# Changing a minibinder against a Bacillus peptidase C39-like protein

The target is a peptidase C39-like domain-containing protein from Bacillus.

Target sequence: MMPPSESYFLPATHFKQSDWFYCGPASARSVLTFHKSDSGSSFPLPTEELLASLMLTTQQGTNSLNLAWGLNAYKDNYDFADSTYGAITPGSINELVSLVKSKLSDRTNVPIVLTNTDRLERYTYAEKNYRHYIVINGYHGPDKTMQIVDPNHKKDKRGKDLGGSYEEKIDNDGKGVGQAVLSVKGENPTLIY

Starting binder: MSKEEKAEKLQKILEEFVKDMYKDLKEVASSSDDGNPEKYQKLKKEFRQIVQYFLKIINEEIN

Structure prediction before any mutation:
């Protein structure tokens, strides 16, 4: 387990996704707000609709390699520091944490992850499991949590918004960001960083 | 017209172009019944080149 003394945070604006299959484009839009603000660029923020087209988003969602391409299309417009977004599937929660911390501590990129939401404590009262992108814009070592920007536009069974900005445990009793990411099956990479 | 206003106008034009091109990509994908994945990949590459060119031009207007 990494020492809990480290904390990192990159500002990213929350957007509520405009359609049920737009969690990728909305997450990407949030990430681009960090780059726009950090670079001081006046380049206008793209809409979710434009991003969805660039990422080839369909009713099946957004492929993570296409999501990374859509982000990287704006590299020069927002002067991304030194690196571009790539996509991999972490082999463990420890690997996920290490990769996320590296990007956040260097202020280079804001990670996006594909999750099974039934493994998020945030979604305890959700009506169903979603295969869903969320943004990781912070890490808090003392609490063993990550800061999340979640574009979900739906409510849980109690009428509370599922989306928003919140903290989620990394790994707690079978739930947390790490468990939610590692539980995703398939060939689509789960971490864009 | 400010540089920001020009860039917004140009990005809106890009958005309209991309919607049309994406529609064409979807049609090729759905009509390629194991048929011609090379055509799809070629169109995807051309699509991406046009997007990159537009974003570069808009960036030059701002800078």
């Amino acid at each position: 387990m990494m020492p809990p003394s480290e904390s990192y945070f990159l500002p990213a604006t929350h957007f509520k996704q405009s359609d049920w299959f737009y969690c990728g484009p909305a997450s990407a839009r949030s990430v681009l707000t960090f780059h726009k603000s950090d670079s001081g660029s006046s380049f206008p923020l793209p809409t979710e609709e434009l991003l969805a087209s660039l990422m080839l988003t369909t009713q099946q969602g957004t492929n993570s390699l296409n999501l990374a391409w859509g982000l990287n299309a704006y590299k020069d417009n927002y002067d991304f520091a030194d690196s571009t977004y790539g996509a991999i599937t972490p082999g463990s929660i420890n690997e996920l944490v290490s990769l996320v911390k590296s990007k956040l501590s260097d202020r280079t990129n804001v990670p996006i992850v594909l999750t099974n939401t039934d493994r998020l404590e945030r979604y305890t009262y959700a009506e169903k499991n979603y295969r869903h992108y969320i943004v990781i814009n912070g890490y808090h070592g003392p609490d063993k949590t990550m800061q999340i920007v979640d574009p979900n536009h739906k409510k849980d069974k109690r009428g509370k918004d599922l989306g928003g900005s919140y903290e989620e445990k990394i790994d707690n009793d079978g739930k947390g960001v790490g468990q939610a990411v590692l539980s995703v099956k398939g060939e689509n990479p789960t971490l864009i960083y | 017209m400010s540089k920001e206003e020009k860039a917004e106008k140009l990005q809106k034009i890009l958005e309209e172009f991309v919607k049309d091109m994406y529609k064409d990509l979807k049609e090729v994908a759905s009509s390629s019944d194991d048929g011609n994945p090379e055509k799809y990949q070629k169109l995807k590459k051309e699509f991406r080149q046009i997007v990159q060119y537009f974003l570069k031009i808009i960036n030059e207007e701002i800078n």

All structures and shifts in binding described here are computed predictions, not laboratory measurements.

## 1. Position 11

Changing the binder's Q to H at position 11 makes predicted binding weaker. Q11 hydrogen-bonds to the target's Y74 and the backbone of P44. Histidine keeps the Y74 bond and lies against the surrounding residues, but loses the backbone bond, which the extra packing apparently cannot replace.

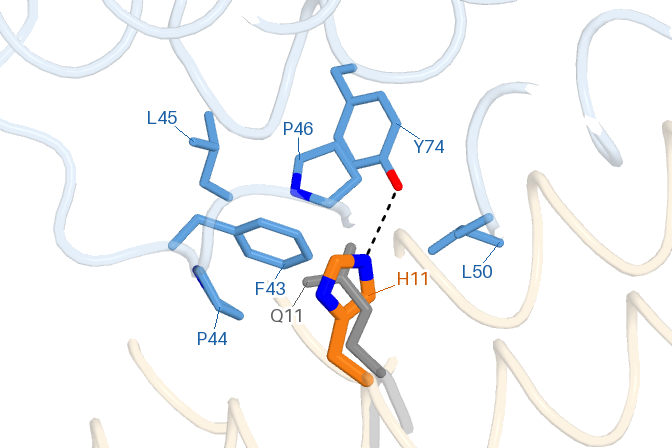
Q to H at position 11, with the old side chain gray, the new one orange, and target residues including P44 and Y74 blue. In every panel, a dashed line is a polar contact in that particular model; the text counts only contacts that most of the models share.

## 2. Position 18

With V to W at position 18, the binder is predicted to bind far more weakly. Valine rests against target L50, S53 and L54. Tryptophan hydrogen-bonds to S53 and reaches L56 but leaves L50 and L54, suggesting that it is too bulky for valine's place.

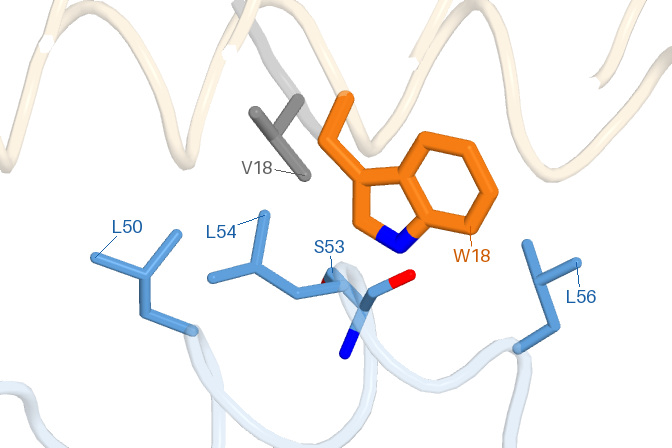
V to W at position 18, with target L50, S53, L54 and L56.

## 3. Position 52

Q to L at position 52 leaves predicted binding about the same. Leucine keeps glutamine's contact with target W69 and adds A73, while binder Q11 loses its hold on target P46 and Y74. These effects may cancel, and the working design keeps Q52.

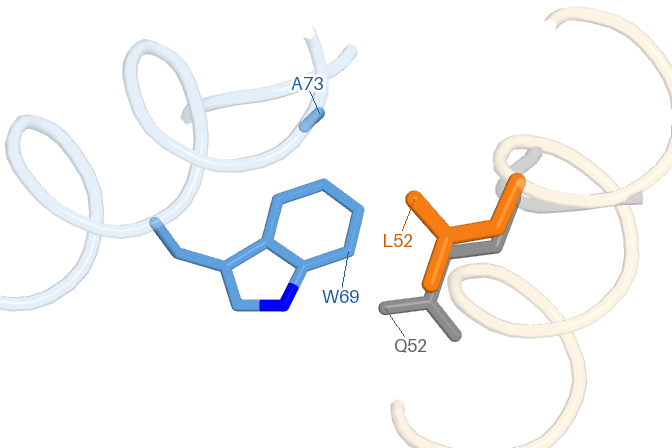
Q to L at position 52, beside target W69 and A73.

## 4. Positions 8, 40, 47 and 55

This variant combines E to M at position 8, Y to R at 40, F to I at 47 and L to Y at 55. Predicted binding is far weaker. The original residues meet target P44, L54, L56 and the patch around F43. The variant cannot be placed reliably, so its contacts cannot tell us which change matters.

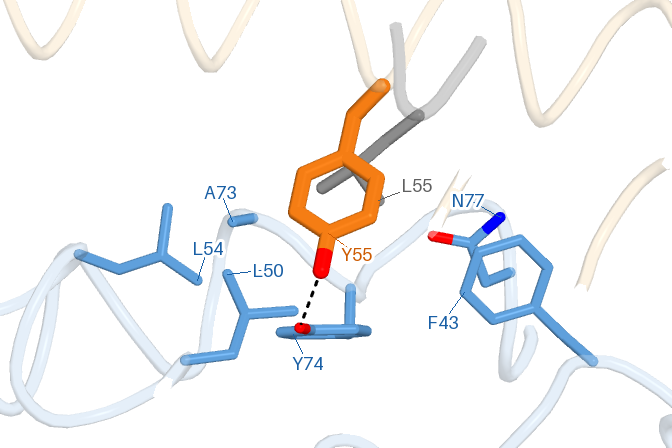
L to Y at position 55, with target F43, A73, Y74 and N77.

## 5. Position 55

On its own, L to Y at position 55 makes predicted binding far weaker. Leucine nestles among target F43, A73 and Y74, and its backbone hydrogen-bonds to N77. No dependable arrangement emerges with tyrosine, whose larger, hydroxyl-tipped ring probably does not fit. This change could be enough to explain the previous result.

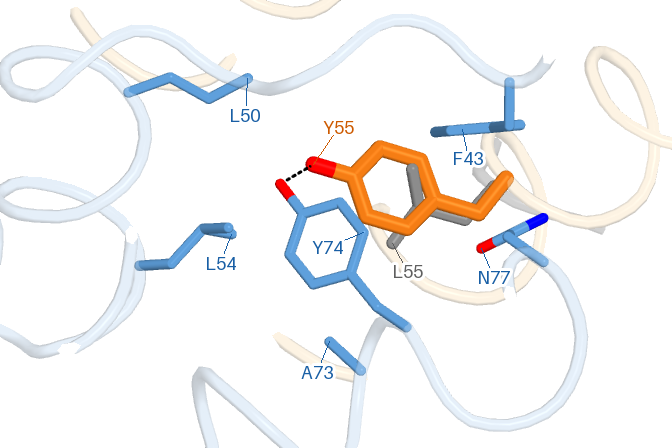
L to Y at position 55, among target F43, L50, L54, A73 and Y74.

## 6. Position 19

The variant with K to R at position 19 is predicted to bind more weakly. Lysine only grazes target E49 and S53, and arginine grazes just S53. Such faint contacts do not explain the drop.

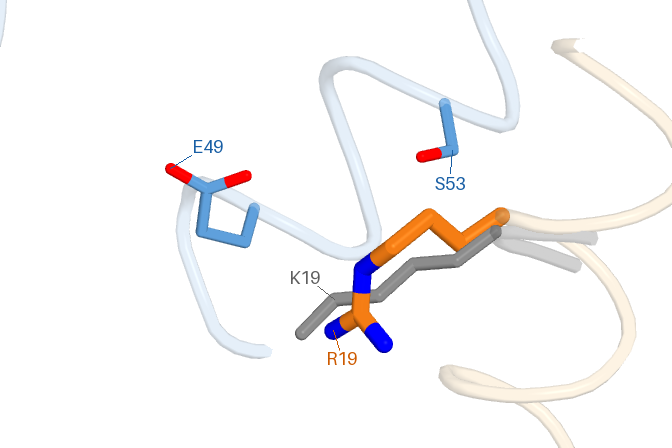
K to R at position 19, near target E49 and S53.

## 7. Positions 47, 48, 51 and 62

Together, F to L at position 47, R to T at 48, V to P at 51 and I to L at 62 give much weaker predicted binding. Positions 47 and 62 lose steady contact with the target. T48 hydrogen-bonds to target W69 in place of arginine's bond to N66, and P51 keeps target L54 but loses W69. Proline also tends to disrupt helices, though no single change can be blamed.

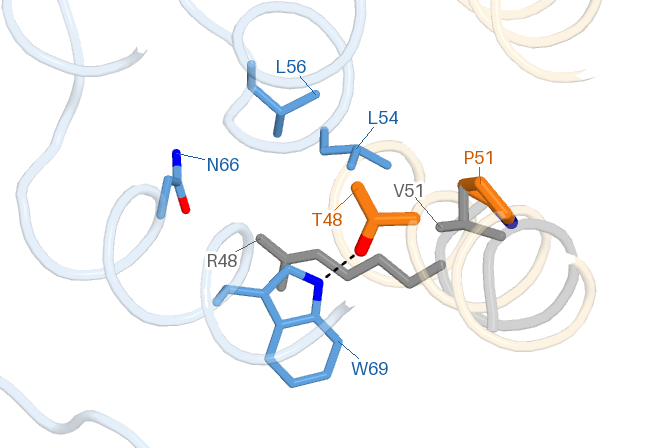
R to T at position 48 and V to P at 51, with target L54, L56, N66 and W69.

## 8. Positions 7, 22, 58 and 59

Here the changes are A to V at position 7, Y to W at 22, I to V at 58 and N to S at 59. The binder is predicted to bind far more weakly. The old residues contact target F43, P44, N77 and the region around L56. The new complex is too uncertain to show what is lost.

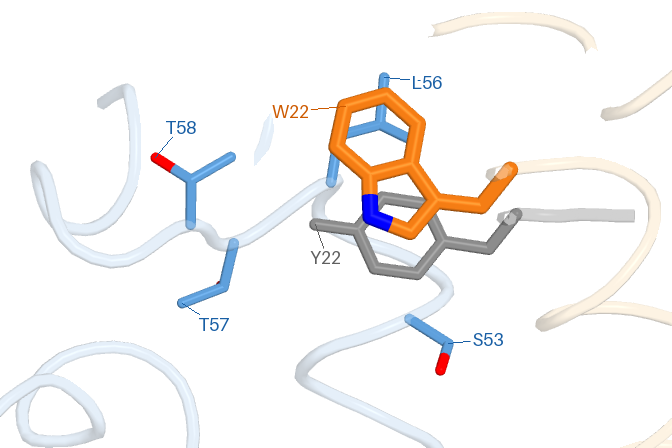
Y to W at position 22, with target S53, L56, T57 and T58.

## 9. Position 18

Changing V to A at position 18 makes predicted binding stronger, and this variant becomes the working design. Alanine only brushes target L50, S53 and L54, where valine sits closely, so added contact is not the reason. Taken with the tryptophan result, this suggests that a small side chain lets the helix settle more comfortably against the target.

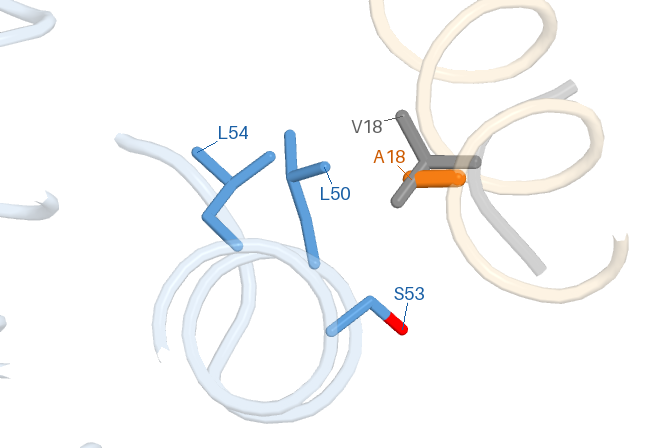
V to A at position 18, facing target L50, S53 and L54.

## 10. Positions 8, 11, 25 and 48

With E to Y at position 8, Q to D at 11, L to R at 25 and R to M at 48, predicted binding is far weaker. The binder's placement is unreliable, so we can only reason from chemistry. Aspartate cannot donate hydrogen bonds as Q11 can, and methionine cannot reproduce R48's bond to target N66. E8 and L25 make only marginal contact in the working design.

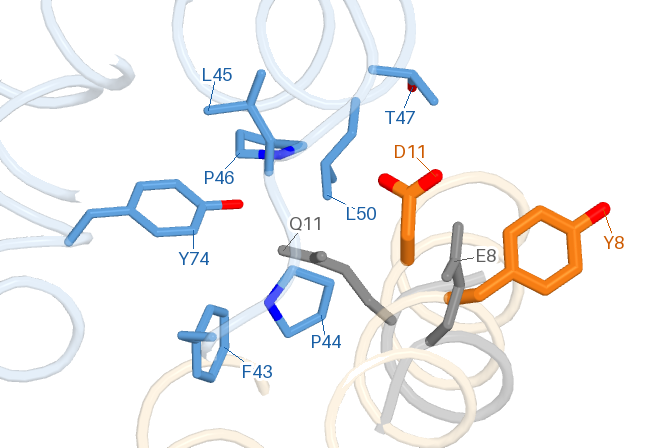
Q to D at position 11 and E to Y at 8, laid onto the earlier design's pose, near target P44, P46 and Y74.

## 11. Position 22

The variant with Y to H at position 22 is predicted to bind more tightly, and the change is carried forward. Histidine keeps tyrosine's contacts with target S53, L56 and T57, though here it lacks the hydrogen bond to the T57 backbone. A smaller ring may suit this loop, but the contacts alone do not explain the gain.

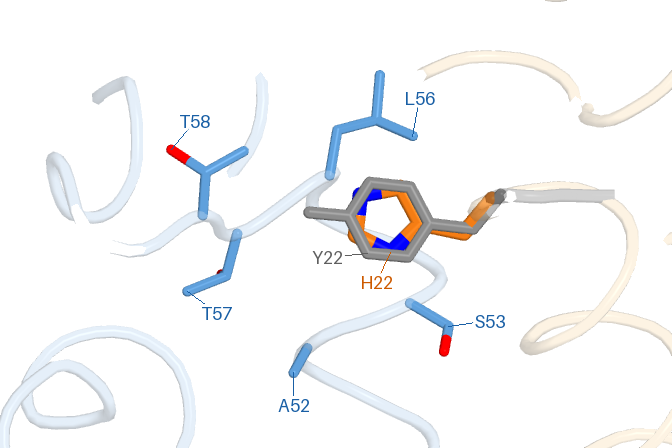
Y to H at position 22, beside target S53, L56 and T57.

## 12. Positions 14, 48, 59 and 62

Combining L to D at position 14, R to I at 48, N to M at 59 and I to S at 62 makes predicted binding much weaker. In the working design, L14 covers target L50, R48 bonds to target N66, and N59 and I62 lean on target F43. The variant yields no trustworthy complex. Putting polar groups against L50 and F43 is one plausible cost, and removing N66's partner is another.

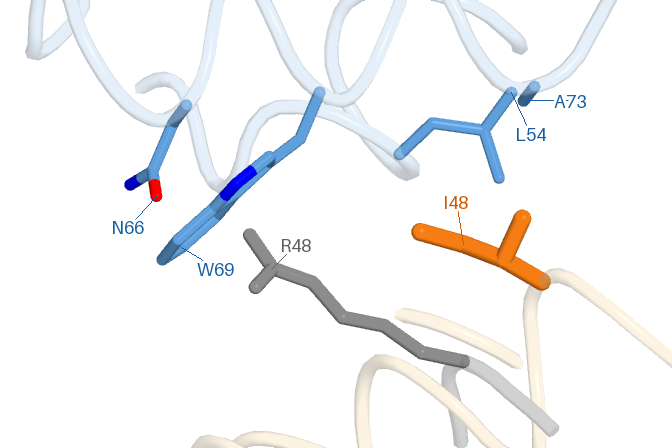
R to I at position 48, with target L54, N66, W69 and A73.

## 13. Positions 7, 55, 59 and 62

This variant carries A to G at position 7, L to V at 55, N to H at 59 and I to L at 62. It is predicted to bind far more weakly. G7 scarcely reaches target P44, and V55 loses target F43 and Y74. H59 shifts from target F43 to N77, while L62 keeps F43. Valine may underfill leucine's place, but its effect is not isolated.

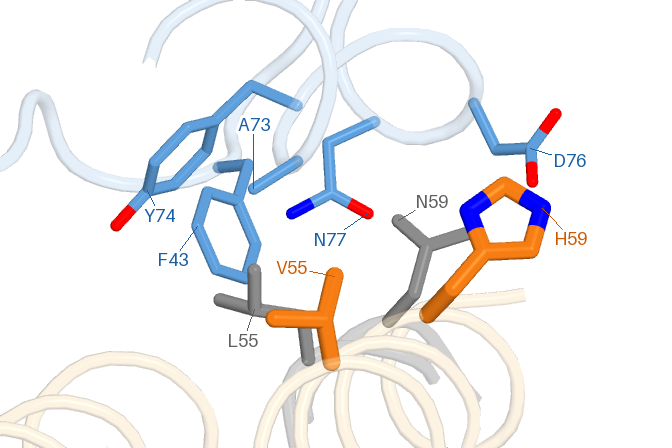
L to V at position 55 and N to H at 59, with target F43, A73, Y74 and N77.

## 14. Position 51

After V to T at position 51, predicted binding is essentially unchanged, so valine stays. Both residues contact target L54 and W69. Threonine has nearly valine's shape, which may be why its hydroxyl is tolerated.

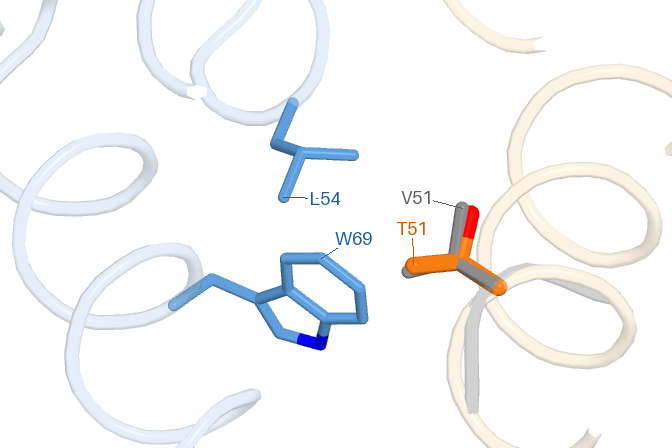
V to T at position 51, against target L54 and W69.

## 15. Position 29

A to K at position 29 makes little difference to predicted binding and is not kept. Neither residue contacts the target consistently, which likely explains why the added length and charge hardly matter.

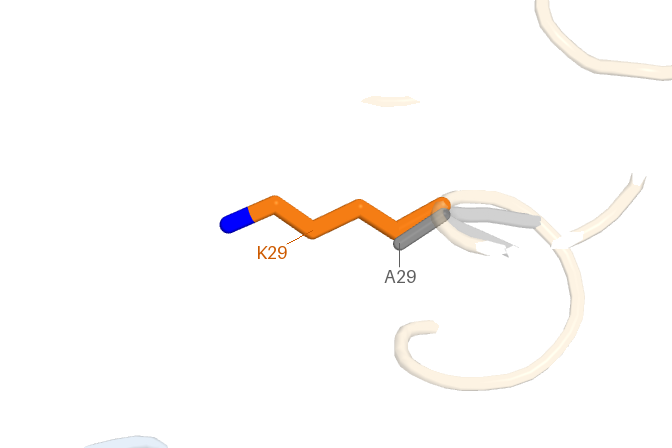
A to K at position 29, with no target residue near enough to draw.

## 16. Positions 36, 40, 59 and 62

With N to A at position 36, Y to F at 40, N to Q at 59 and I to L at 62, predicted binding is stronger, and all four changes are kept. The longer Q59 stays against target F43 while hydrogen-bonding to N77, a bond N59 makes in the starting design but has since lost. L62 keeps target F43 and gives up S42. Position 36 remains off the interface, and 40 still only skims target L56. The restored bond may help, but credit belongs to the set.

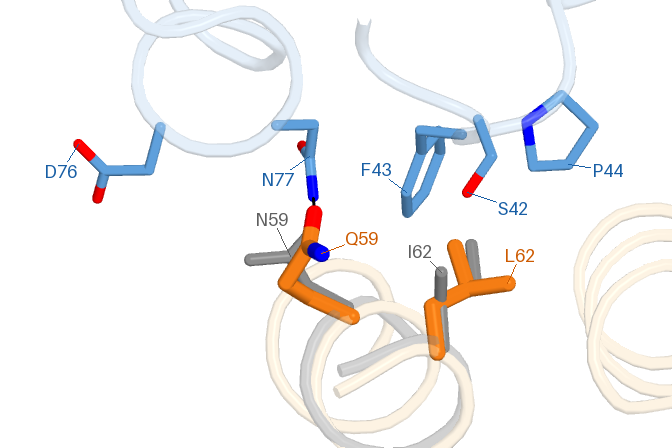
N to Q at position 59 and I to L at 62, with target S42, F43 and N77.

## What this target wants from a binder

The best design overall carries A18, H22, A36, F40, Q59 and L62. It is predicted to bind far more tightly than the start, with a confidently modelled interface.

Final binder: MSKEEKAEKLQKILEEFAKDMHKDLKEVASSSDDGAPEKFQKLKKEFRQIVQYFLKIIQEELN

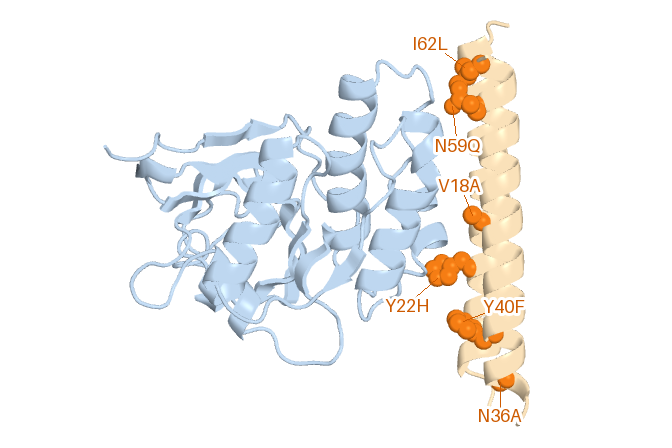
The whole final complex, with the target pale blue, the binder pale orange and side chains that differ from the start as orange spheres.

On the binder's first helix, the predictions favor glutamine at 11, bonding to the target's P44 backbone and Y74, and a small residue at 18. L14 and E15 cover target L50, and E15 also bonds to target T47. Histidine is preferred to tyrosine at 22, and in the final model it too bonds to the target's T57 backbone.

On the second helix, they favor leucine at 55 against target F43, A73 and Y74. Hydrophobic residues at 47, 51, 58 and 62 cover target L54, L56, W69 and F43, while R48 and Q59 hydrogen-bond to target N66 and N77. Evidence for positions 47, 48, 58, 59 and 62 comes only from contacts and combined changes. Threonine at 51, leucine at 52 and lysine at 29 are tolerated without gain.

The predictions argue most clearly against tryptophan at 18 and tyrosine at 55, and also against histidine at 11 and arginine at 19. Less directly, they discourage proline within a helix, a shorter side chain at 55, and charge at the hydrophobic position 14.